# Mutating a minibinder against ClpS

The target is the ATP-dependent Clp protease adaptor ClpS from Bacteroidota.

Target sequence: MSSTTPLKQRKAKTIAAIPFYLMVYNDDINTFDYVIKTLMEVCGHELPQATQCTYLIHYKGSCSVKEGAYHELLPIKELLFSKGLCAGLST

Starting binder sequence: SLKKLRQMLAIQIFEKFLIIFLEKAQEILAEDDEDAEEKIKKLREKMKKEYVKVVAEKFGVSEDDIEVEEGGGYREDDEDEYPTMNMNIIFKN

The two are predicted to dock like this:
Amino acid sequence: MSSTTPLKQRKAKTIAAIPFYLMVYNDDINTFDYVIKTLMEVCGHELPQATQCTYLIHYKGSCSVKEGAYHELLPIKELLFSKGLCAGLST
Amino acid sequence: SLKKLRQMLAIQIFEKFLIIFLEKAQEILAEDDEDAEEKIKKLREKMKKEYVKVVAEKFGVSEDDIEVEEGGGYREDDEDEYPTMNMNIIFKN
């Protein structure tokens, strides 16, 4: 008898247990100031974090702006979408 | 713009595929067999093909006009490792 591998022991993970990233992608339409303001308002960023994320979105193409459970992130993603940002959920 | 809206909608469609992939991958891992990684690779390829097909149909473009950039296939979180799927759609025009 040998022990199982860690992957075989993770069968209890549901979607609710999987950490997601809330991603914002570059769109070349929204200004830096608008993106910063929106991240602070919707995602609760302080100014330094929102500024750094906005830089990464523009120069690296995307940034994770919040992490959490799927159900927690989904309404935040929808709000970012309604404000004109390219937002999506990923793992 | 129309291109931005198309990209935003493709991201939303992908989210549905990601959820389905995660559920099916966990079922494969729960089967406790030696070919789980091969089954997950085949699942990822099947889901990619279907995702491209759905996107092409929705926007009235040929599948040949769509490129997919794929990311890594597994995510590590603390002491855990679980399969994921990451795809970025690029429309050629």

All structures and effects on binding described here are computed, not measured.

## Leu18→Val/Leu29→Ile

Benchmarked against the starting binder, Leu18→Val/Leu29→Ile ranks lower for predicted binding and is dropped. Both mutations lie in the binder's first helix. Leu18 rests against target Ser90, whereas the shorter valine only grazes the target. Ile29 gains contacts with target Arg10 and Lys11, perhaps too little to compensate.

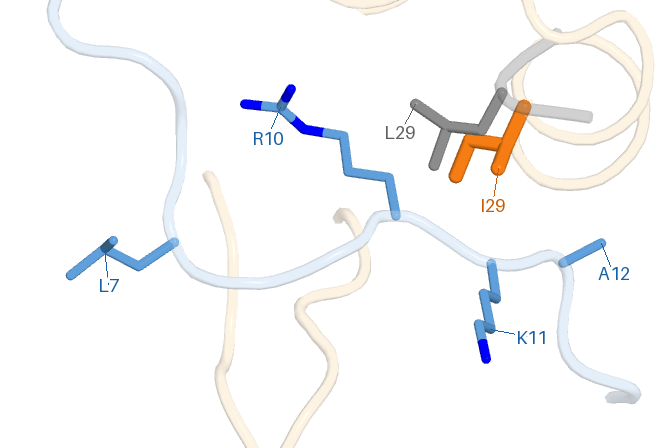
Leu29→Ile near target Arg10 and Lys11, with the old side chain gray, the new one orange and target residues blue. Throughout, dashed lines are the polar contacts of just the one model drawn; the text follows the consensus of the predictions, so the two can differ.

## Glu15→Lys/Asp33→Glu

Glu15→Lys/Asp33→Glu is predicted to weaken binding greatly, and no reliable complex emerges. Glu15, in the first helix, forms a salt bridge with target Lys77, so lysine would put like charges together. That is a likelier cause than the conservative change at loop residue 33, which has no steady target contact.

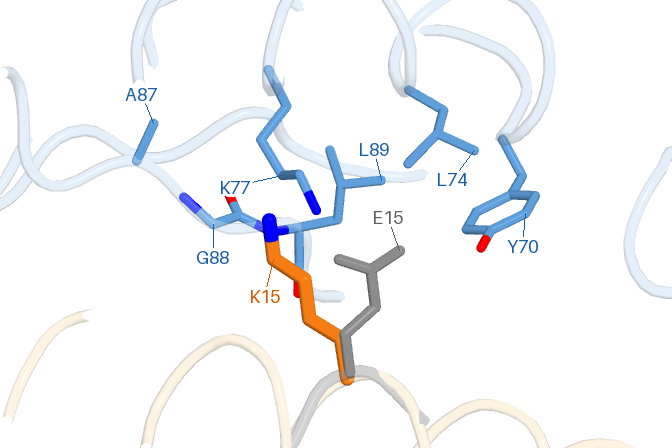
Glu15→Lys overlaid on the earlier pose, near target Lys77 and Leu89.

## Ile19→Met/Asp80→Asn

It would seem that Ile19→Met/Asp80→Asn leaves predicted affinity about where it was, so the starting design stays. In the first helix, Met19 keeps isoleucine's contacts with target Phe20 and Tyr70 and also reaches Ile15. In the third strand, Asn80 still touches target Lys13 but loses the salt bridge. The effects may be small or may cancel.

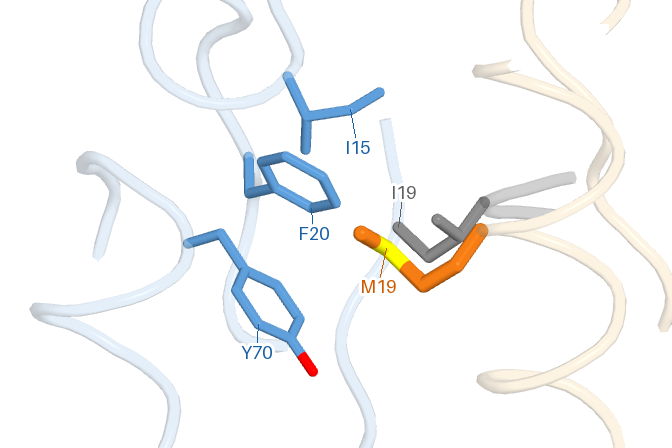
Ile19→Met beside target Ile15, Phe20 and Tyr70.

## Glu15→Leu/Asp80→Asn/Tyr82→Asp

For Glu15→Leu/Asp80→Asn/Tyr82→Asp, modelled binding deteriorates sharply, with no dependable pose. Leucine cannot offer target Lys77 a polar partner. Aspartate removes the third-strand ring that lies against target Lys13, Ile18 and Pro19. Since Asn80 was tolerated before, the other two mutations are the stronger suspects.

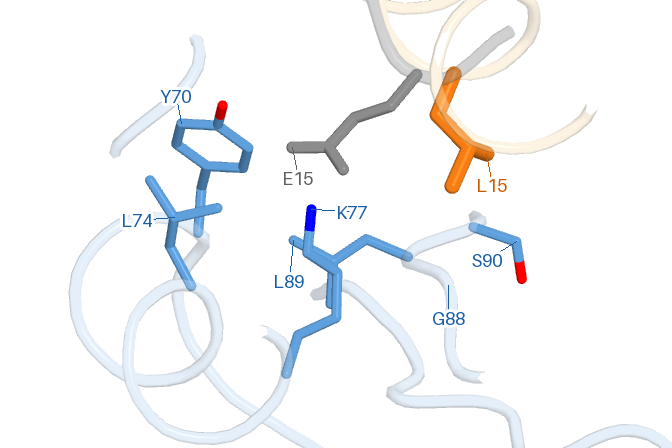
Glu15→Leu overlaid on the earlier pose, near target Lys77 and Leu89.

## Gln7→Lys/Gln12→Leu

Predicted affinity after Gln7→Lys/Gln12→Leu is improved, and both first-helix mutations are carried forward. Gln7 has no steady contact, but Lys7 reaches target Cys86 and hydrogen-bonds to the backbone of target Asn26. Leu12 trades hydrogen bonds with target Lys77 and Ala87 for contact with Phe81. Covering that aromatic ring may be worth more than the polar contacts, though either mutation could supply the gain.

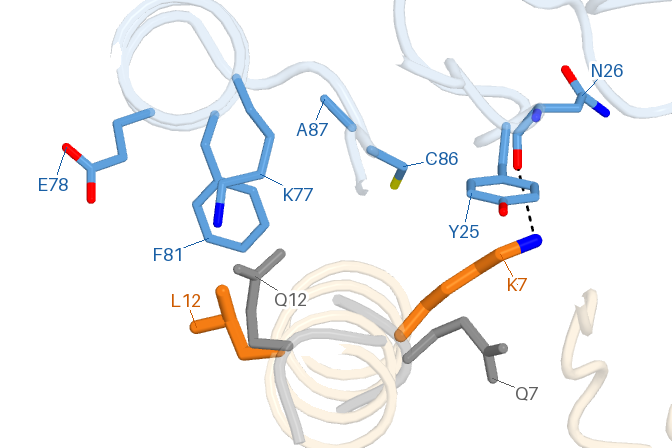
Gln12→Leu and Gln7→Lys with target Asn26, Lys77, Phe81 and Cys86.

## Thr84→Asn/Asn86→Met

Taken together, Thr84→Asn/Asn86→Met appears to disfavor predicted binding strongly. These third-strand positions meet the target's final residue, Thr91. Asn84 keeps its contact, but methionine cannot replace the hydrogen bond from Asn86 to the Thr91 backbone. Binder Met85 also loses a hydrogen bond to Thr91, suggesting a loosened hold on the target's end.

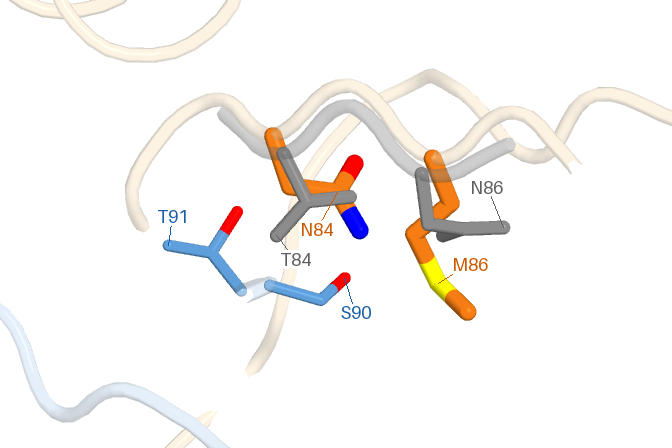
Asn86→Met and Thr84→Asn beside target Ser90 and Thr91.

## Lys4→Asp/Glu15→Asn/Glu79→Asp

Against the best design so far, Lys4→Asp/Glu15→Asn/Glu79→Asp ranks far lower for predicted binding and yields no trustworthy pose. Lys4, early in the first helix, touches target Asp27 and hydrogen-bonds to the Gly84 backbone, so aspartate risks repulsion. Asn15 may be too short to reach target Lys77 and the Leu89 backbone as glutamate does. Loop residue Glu79 has little contact to lose.

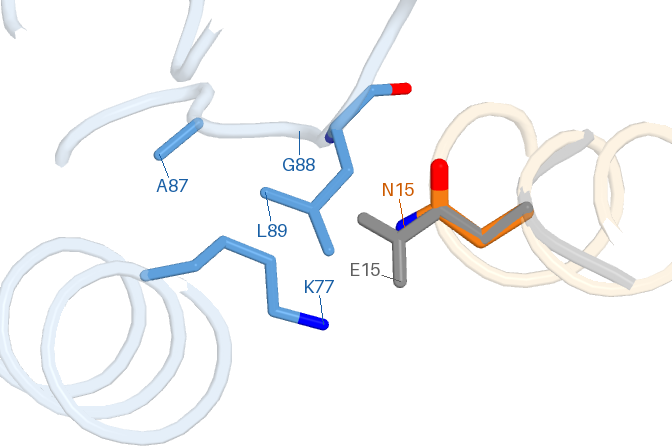
Glu15→Asn overlaid on the earlier pose, near target Lys77 and Leu89.

## Ile11→Glu/Leu12→Arg/Arg75→Ser

Ile11→Glu/Leu12→Arg/Arg75→Ser is predicted to weaken binding. In the first helix, Glu11 keeps target Tyr25 but loses Cys86, and Arg12 leaves target Phe81 for a salt bridge with Glu78. In the second strand, Ser75 gives up target Pro19, Tyr21 and Glu67 for a hydrogen bond to Thr91. The new polar contacts apparently do not repay the lost packing.

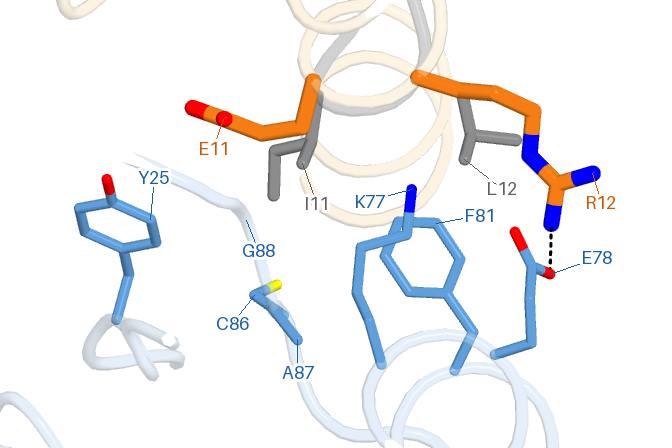
Ile11→Glu and Leu12→Arg with target Tyr25, Glu78, Phe81 and Cys86.

## Ile11→Asp/Ile19→Trp/Tyr74→Asn

Ile11→Asp/Ile19→Trp/Tyr74→Asn seems to leave predicted affinity much lower, with no convincing complex. Aspartate brings charge to the largely nonpolar site at target Tyr25 and Cys86. Tryptophan may be too bulky beside target Phe20 and Tyr70, where methionine fits. Asn74 removes a second-strand ring that touches target Arg10. These effects cannot be separated.

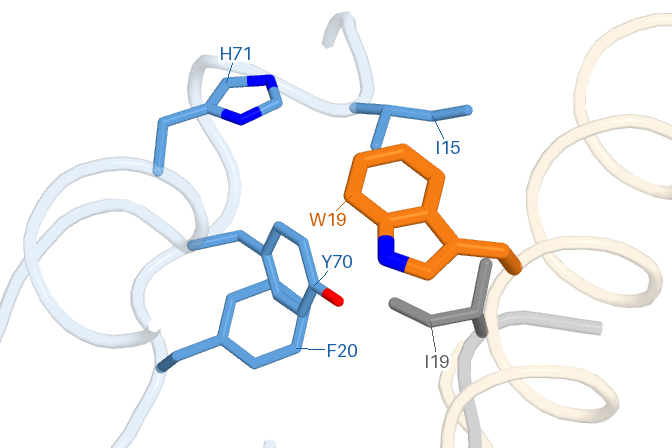
Ile19→Trp near target Ile15, Phe20 and Tyr70.

## Ile40→Val/Ala56→Leu

For Ile40→Val/Ala56→Leu, modelled binding improves, making this the best design so far. Both positions lie in the second helix, and neither touches the target steadily before or after. Elsewhere, binder Ile11 gains target Ala87 while binder Met8 loses target Cys86. The contacts do not explain the gain, though altered packing within the binder might.

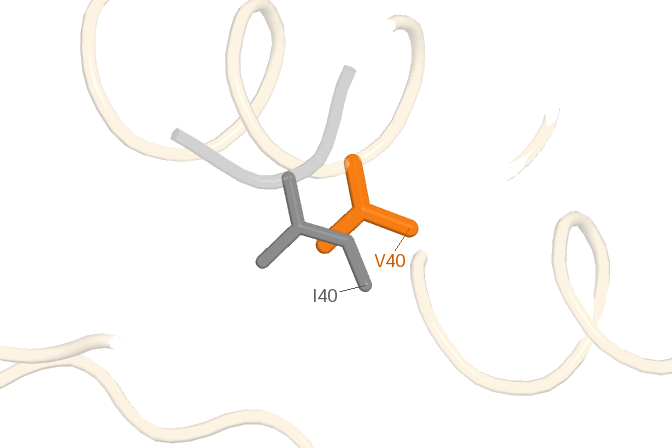
Ile40→Val, with no target residue close enough to be drawn.

## Phe21→Tyr/Tyr74→Met/Asp80→Tyr

Predicted affinity after Phe21→Tyr/Tyr74→Met/Asp80→Tyr is improved, and all three mutations are kept. Tyr80 replaces salt bridges to target Lys11 and Lys13 with packing against Gln9 and Lys11, whose side-chain carbons can suit an aromatic ring. Met74 gives up target Arg10, and first-helix position 21 stays off the interface. Binder Met85 also gains backbone hydrogen bonding with target Thr91. No single mutation can be credited.

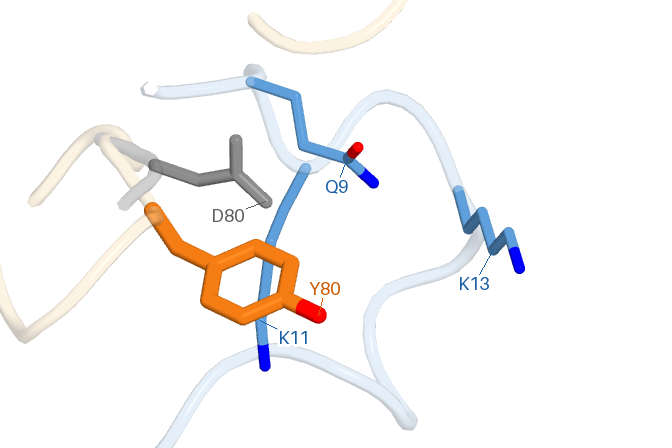
Asp80→Tyr beside target Gln9, Lys11 and Lys13.

## Ser1→Ala/Ile11→Gln/Leu22→Asn

As a group, Ser1→Ala/Ile11→Gln/Leu22→Asn appears to disfavor predicted binding heavily. Position 1 only brushes target Ile29 either way. Gln11 retains target Tyr25 but loses Cys86 and Ala87. Further along the first helix, Leu22 nestles among target Ile15, Ile18 and Phe20, whereas asparagine reaches only Ile18. Polar amides probably suit both nonpolar sites poorly.

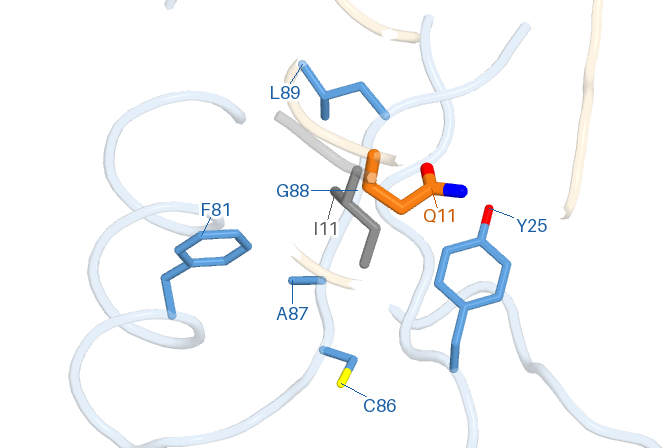
Ile11→Gln with target Tyr25, Cys86 and Ala87.

## Leu18→Ala/Leu22→Tyr/Tyr80→Glu

Compared with the best design so far, Leu18→Ala/Leu22→Tyr/Tyr80→Glu ranks far lower for predicted binding, and the pose shifts. Ala18 loses leucine's packing against target Phe20 and Ser90. The larger Tyr22 loses target Ile15, and Glu80 makes no steady contact. Binder Ile19 also leaves target Phe20, suggesting that this hydrophobic cluster depends on side-chain size.

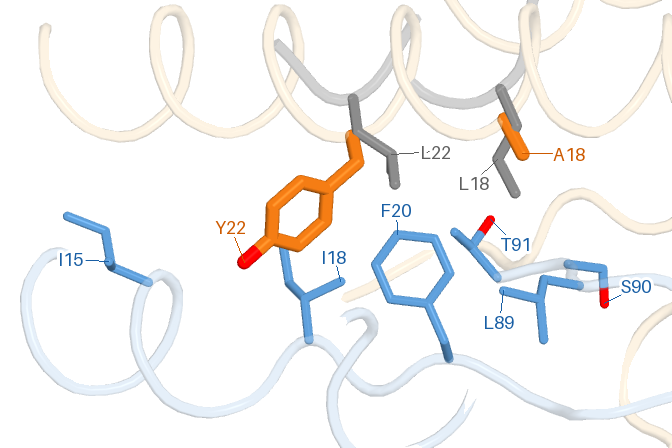
Leu22→Tyr and Leu18→Ala with target Ile15, Ile18, Phe20 and Ser90.

## Glu15→Gln/Asp78→Asn

Glu15→Gln/Asp78→Asn is predicted to leave binding roughly unchanged and is not adopted. Gln15 loses the salt bridge to target Lys77, but keeps the hydrogen bond to the Leu89 backbone and lies against Gly88 and Leu89. Loop residue 78 loses only a faint contact with target Lys8. Length and hydrogen bonding may therefore matter more at position 15 than negative charge.

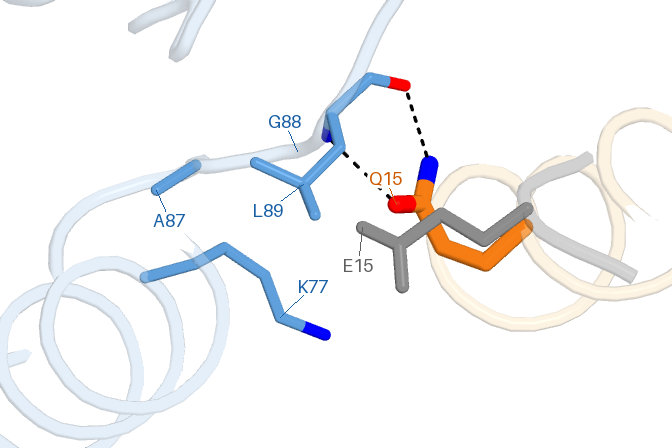
Glu15→Gln beside target Lys77, Gly88 and Leu89.

## Asp33→Glu/Arg75→Ala/Asn86→Asp

It would seem that Asp33→Glu/Arg75→Ala/Asn86→Asp leaves predicted affinity about level, so these mutations are not kept. Glu33 makes no steady contact, and Ala75 gives up target Tyr21, suggesting that Arg75 is dispensable. Asp86 loses the hydrogen bond to target Thr91 but touches Ser90. That bond alone is thus unlikely to explain the earlier Thr84→Asn/Asn86→Met result.

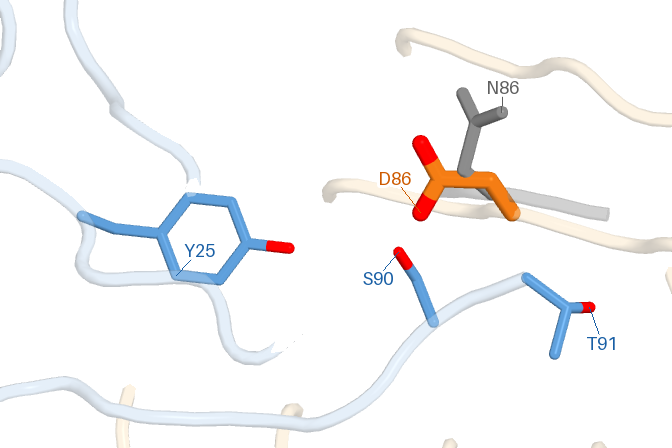
Asn86→Asp near target Ser90 and Thr91.

## Glu15→Arg/Glu37→Ile

For Glu15→Arg/Glu37→Ile, modelled binding deteriorates. Arg15 hydrogen-bonds to target Tyr70 and touches Leu74, but loses the bond to Leu89 and brings positive charge close to Lys77. In the second helix, Ile37 still touches target Arg10 but cannot form glutamate's salt bridge. Both changes plausibly worsen the electrostatic match.

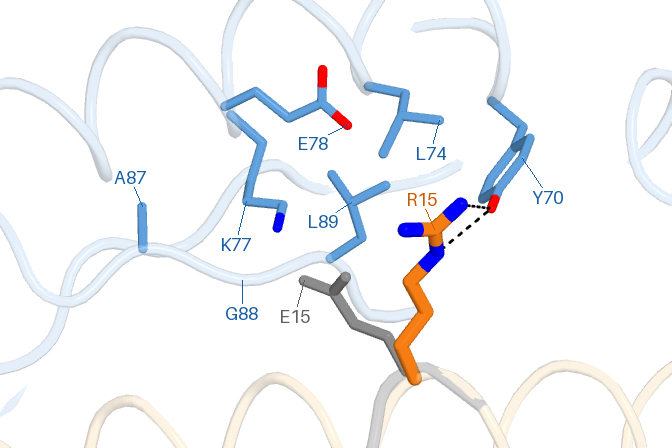
Glu15→Arg with target Tyr70, Leu74, Lys77 and Leu89.

## Lys4→Pro/Leu18→Tyr

Predicted affinity after Lys4→Pro/Leu18→Tyr is greatly reduced. Pro4 keeps only target Ile29, losing the Asp27 salt bridge and the Gly84 hydrogen bond. Tyr18 touches target Phe20 and hydrogen-bonds to Thr91, but binder Ile19 and Leu22 both lose Phe20. The larger ring may displace its neighbors.

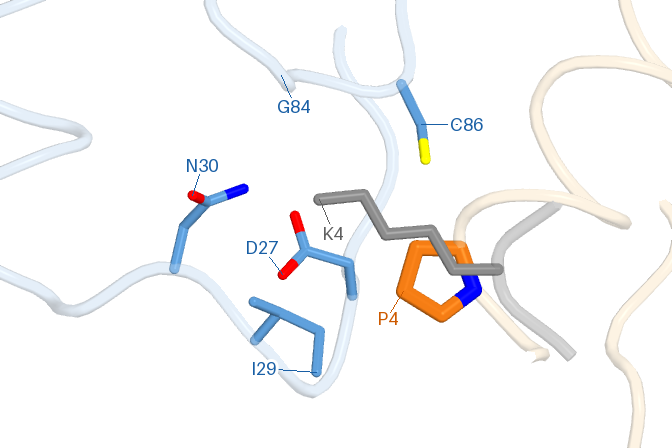
Lys4→Pro near target Asp27, Ile29 and Gly84.

## Leu12→Ile/Glu76→Leu

Taken together, Leu12→Ile/Glu76→Leu appears about neutral for predicted binding and is not carried forward. Isoleucine covers target Phe81 much as leucine does. In the second strand, Leu76 loses glutamate's salt bridge to target Lys8, which seems to contribute little.

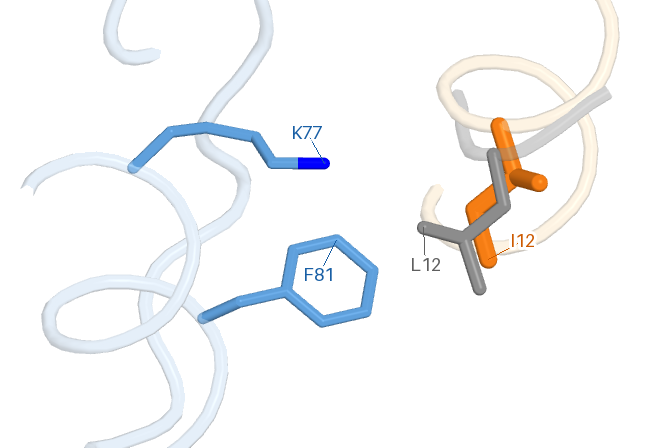
Leu12→Ile beside target Lys77 and Phe81.

## The best design overall

The best design carries Gln7→Lys/Gln12→Leu/Phe21→Tyr/Ile40→Val/Ala56→Leu/Tyr74→Met/Asp80→Tyr. It is predicted to bind far better than the starting binder, with a confidently modelled interface.

Final binder sequence: SLKKLRKMLAILIFEKFLIIYLEKAQEILAEDDEDAEEKVKKLREKMKKEYVKVVLEKFGVSEDDIEVEEGGGMREDDEYEYPTMNMNIIFKN

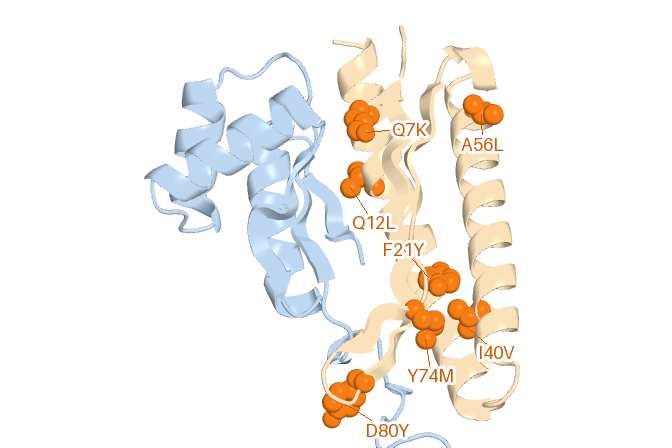
The final complex, with the target pale blue, the binder pale orange and side chains that differ from the start as orange spheres.

## What ClpS wants from a binder

Because mutations were tested in groups, preferences at single positions are inferences. The predictions favor medium-sized hydrophobic side chains along the binder's first helix: isoleucine at 11 against target Tyr25, Cys86 and Ala87, and leucine or isoleucine at 12 against target Phe81. Around target Phe20, they favor leucine at 18 and 22 and isoleucine or methionine at 19.

Polar residues complete this face. The predictions favor lysine at 4 beside target Asp27, lysine at 7 against target Tyr25 and Cys86, and glutamate or glutamine at 15, reaching the target's Leu89 backbone. In the third strand, they favor tyrosines at 80 and 82 against the target's N-terminal stretch, and Thr84 with asparagine or aspartate at 86 near its C-terminus. Binder positions 75 and 76 seem more forgiving.

The predictions disfavor polar or charged residues at binder positions 11 and 22, aromatic bulk at 18, 19 and 22, smaller side chains at 18, and the loss of Lys4. At position 15, they argue against positive, short or purely hydrophobic side chains.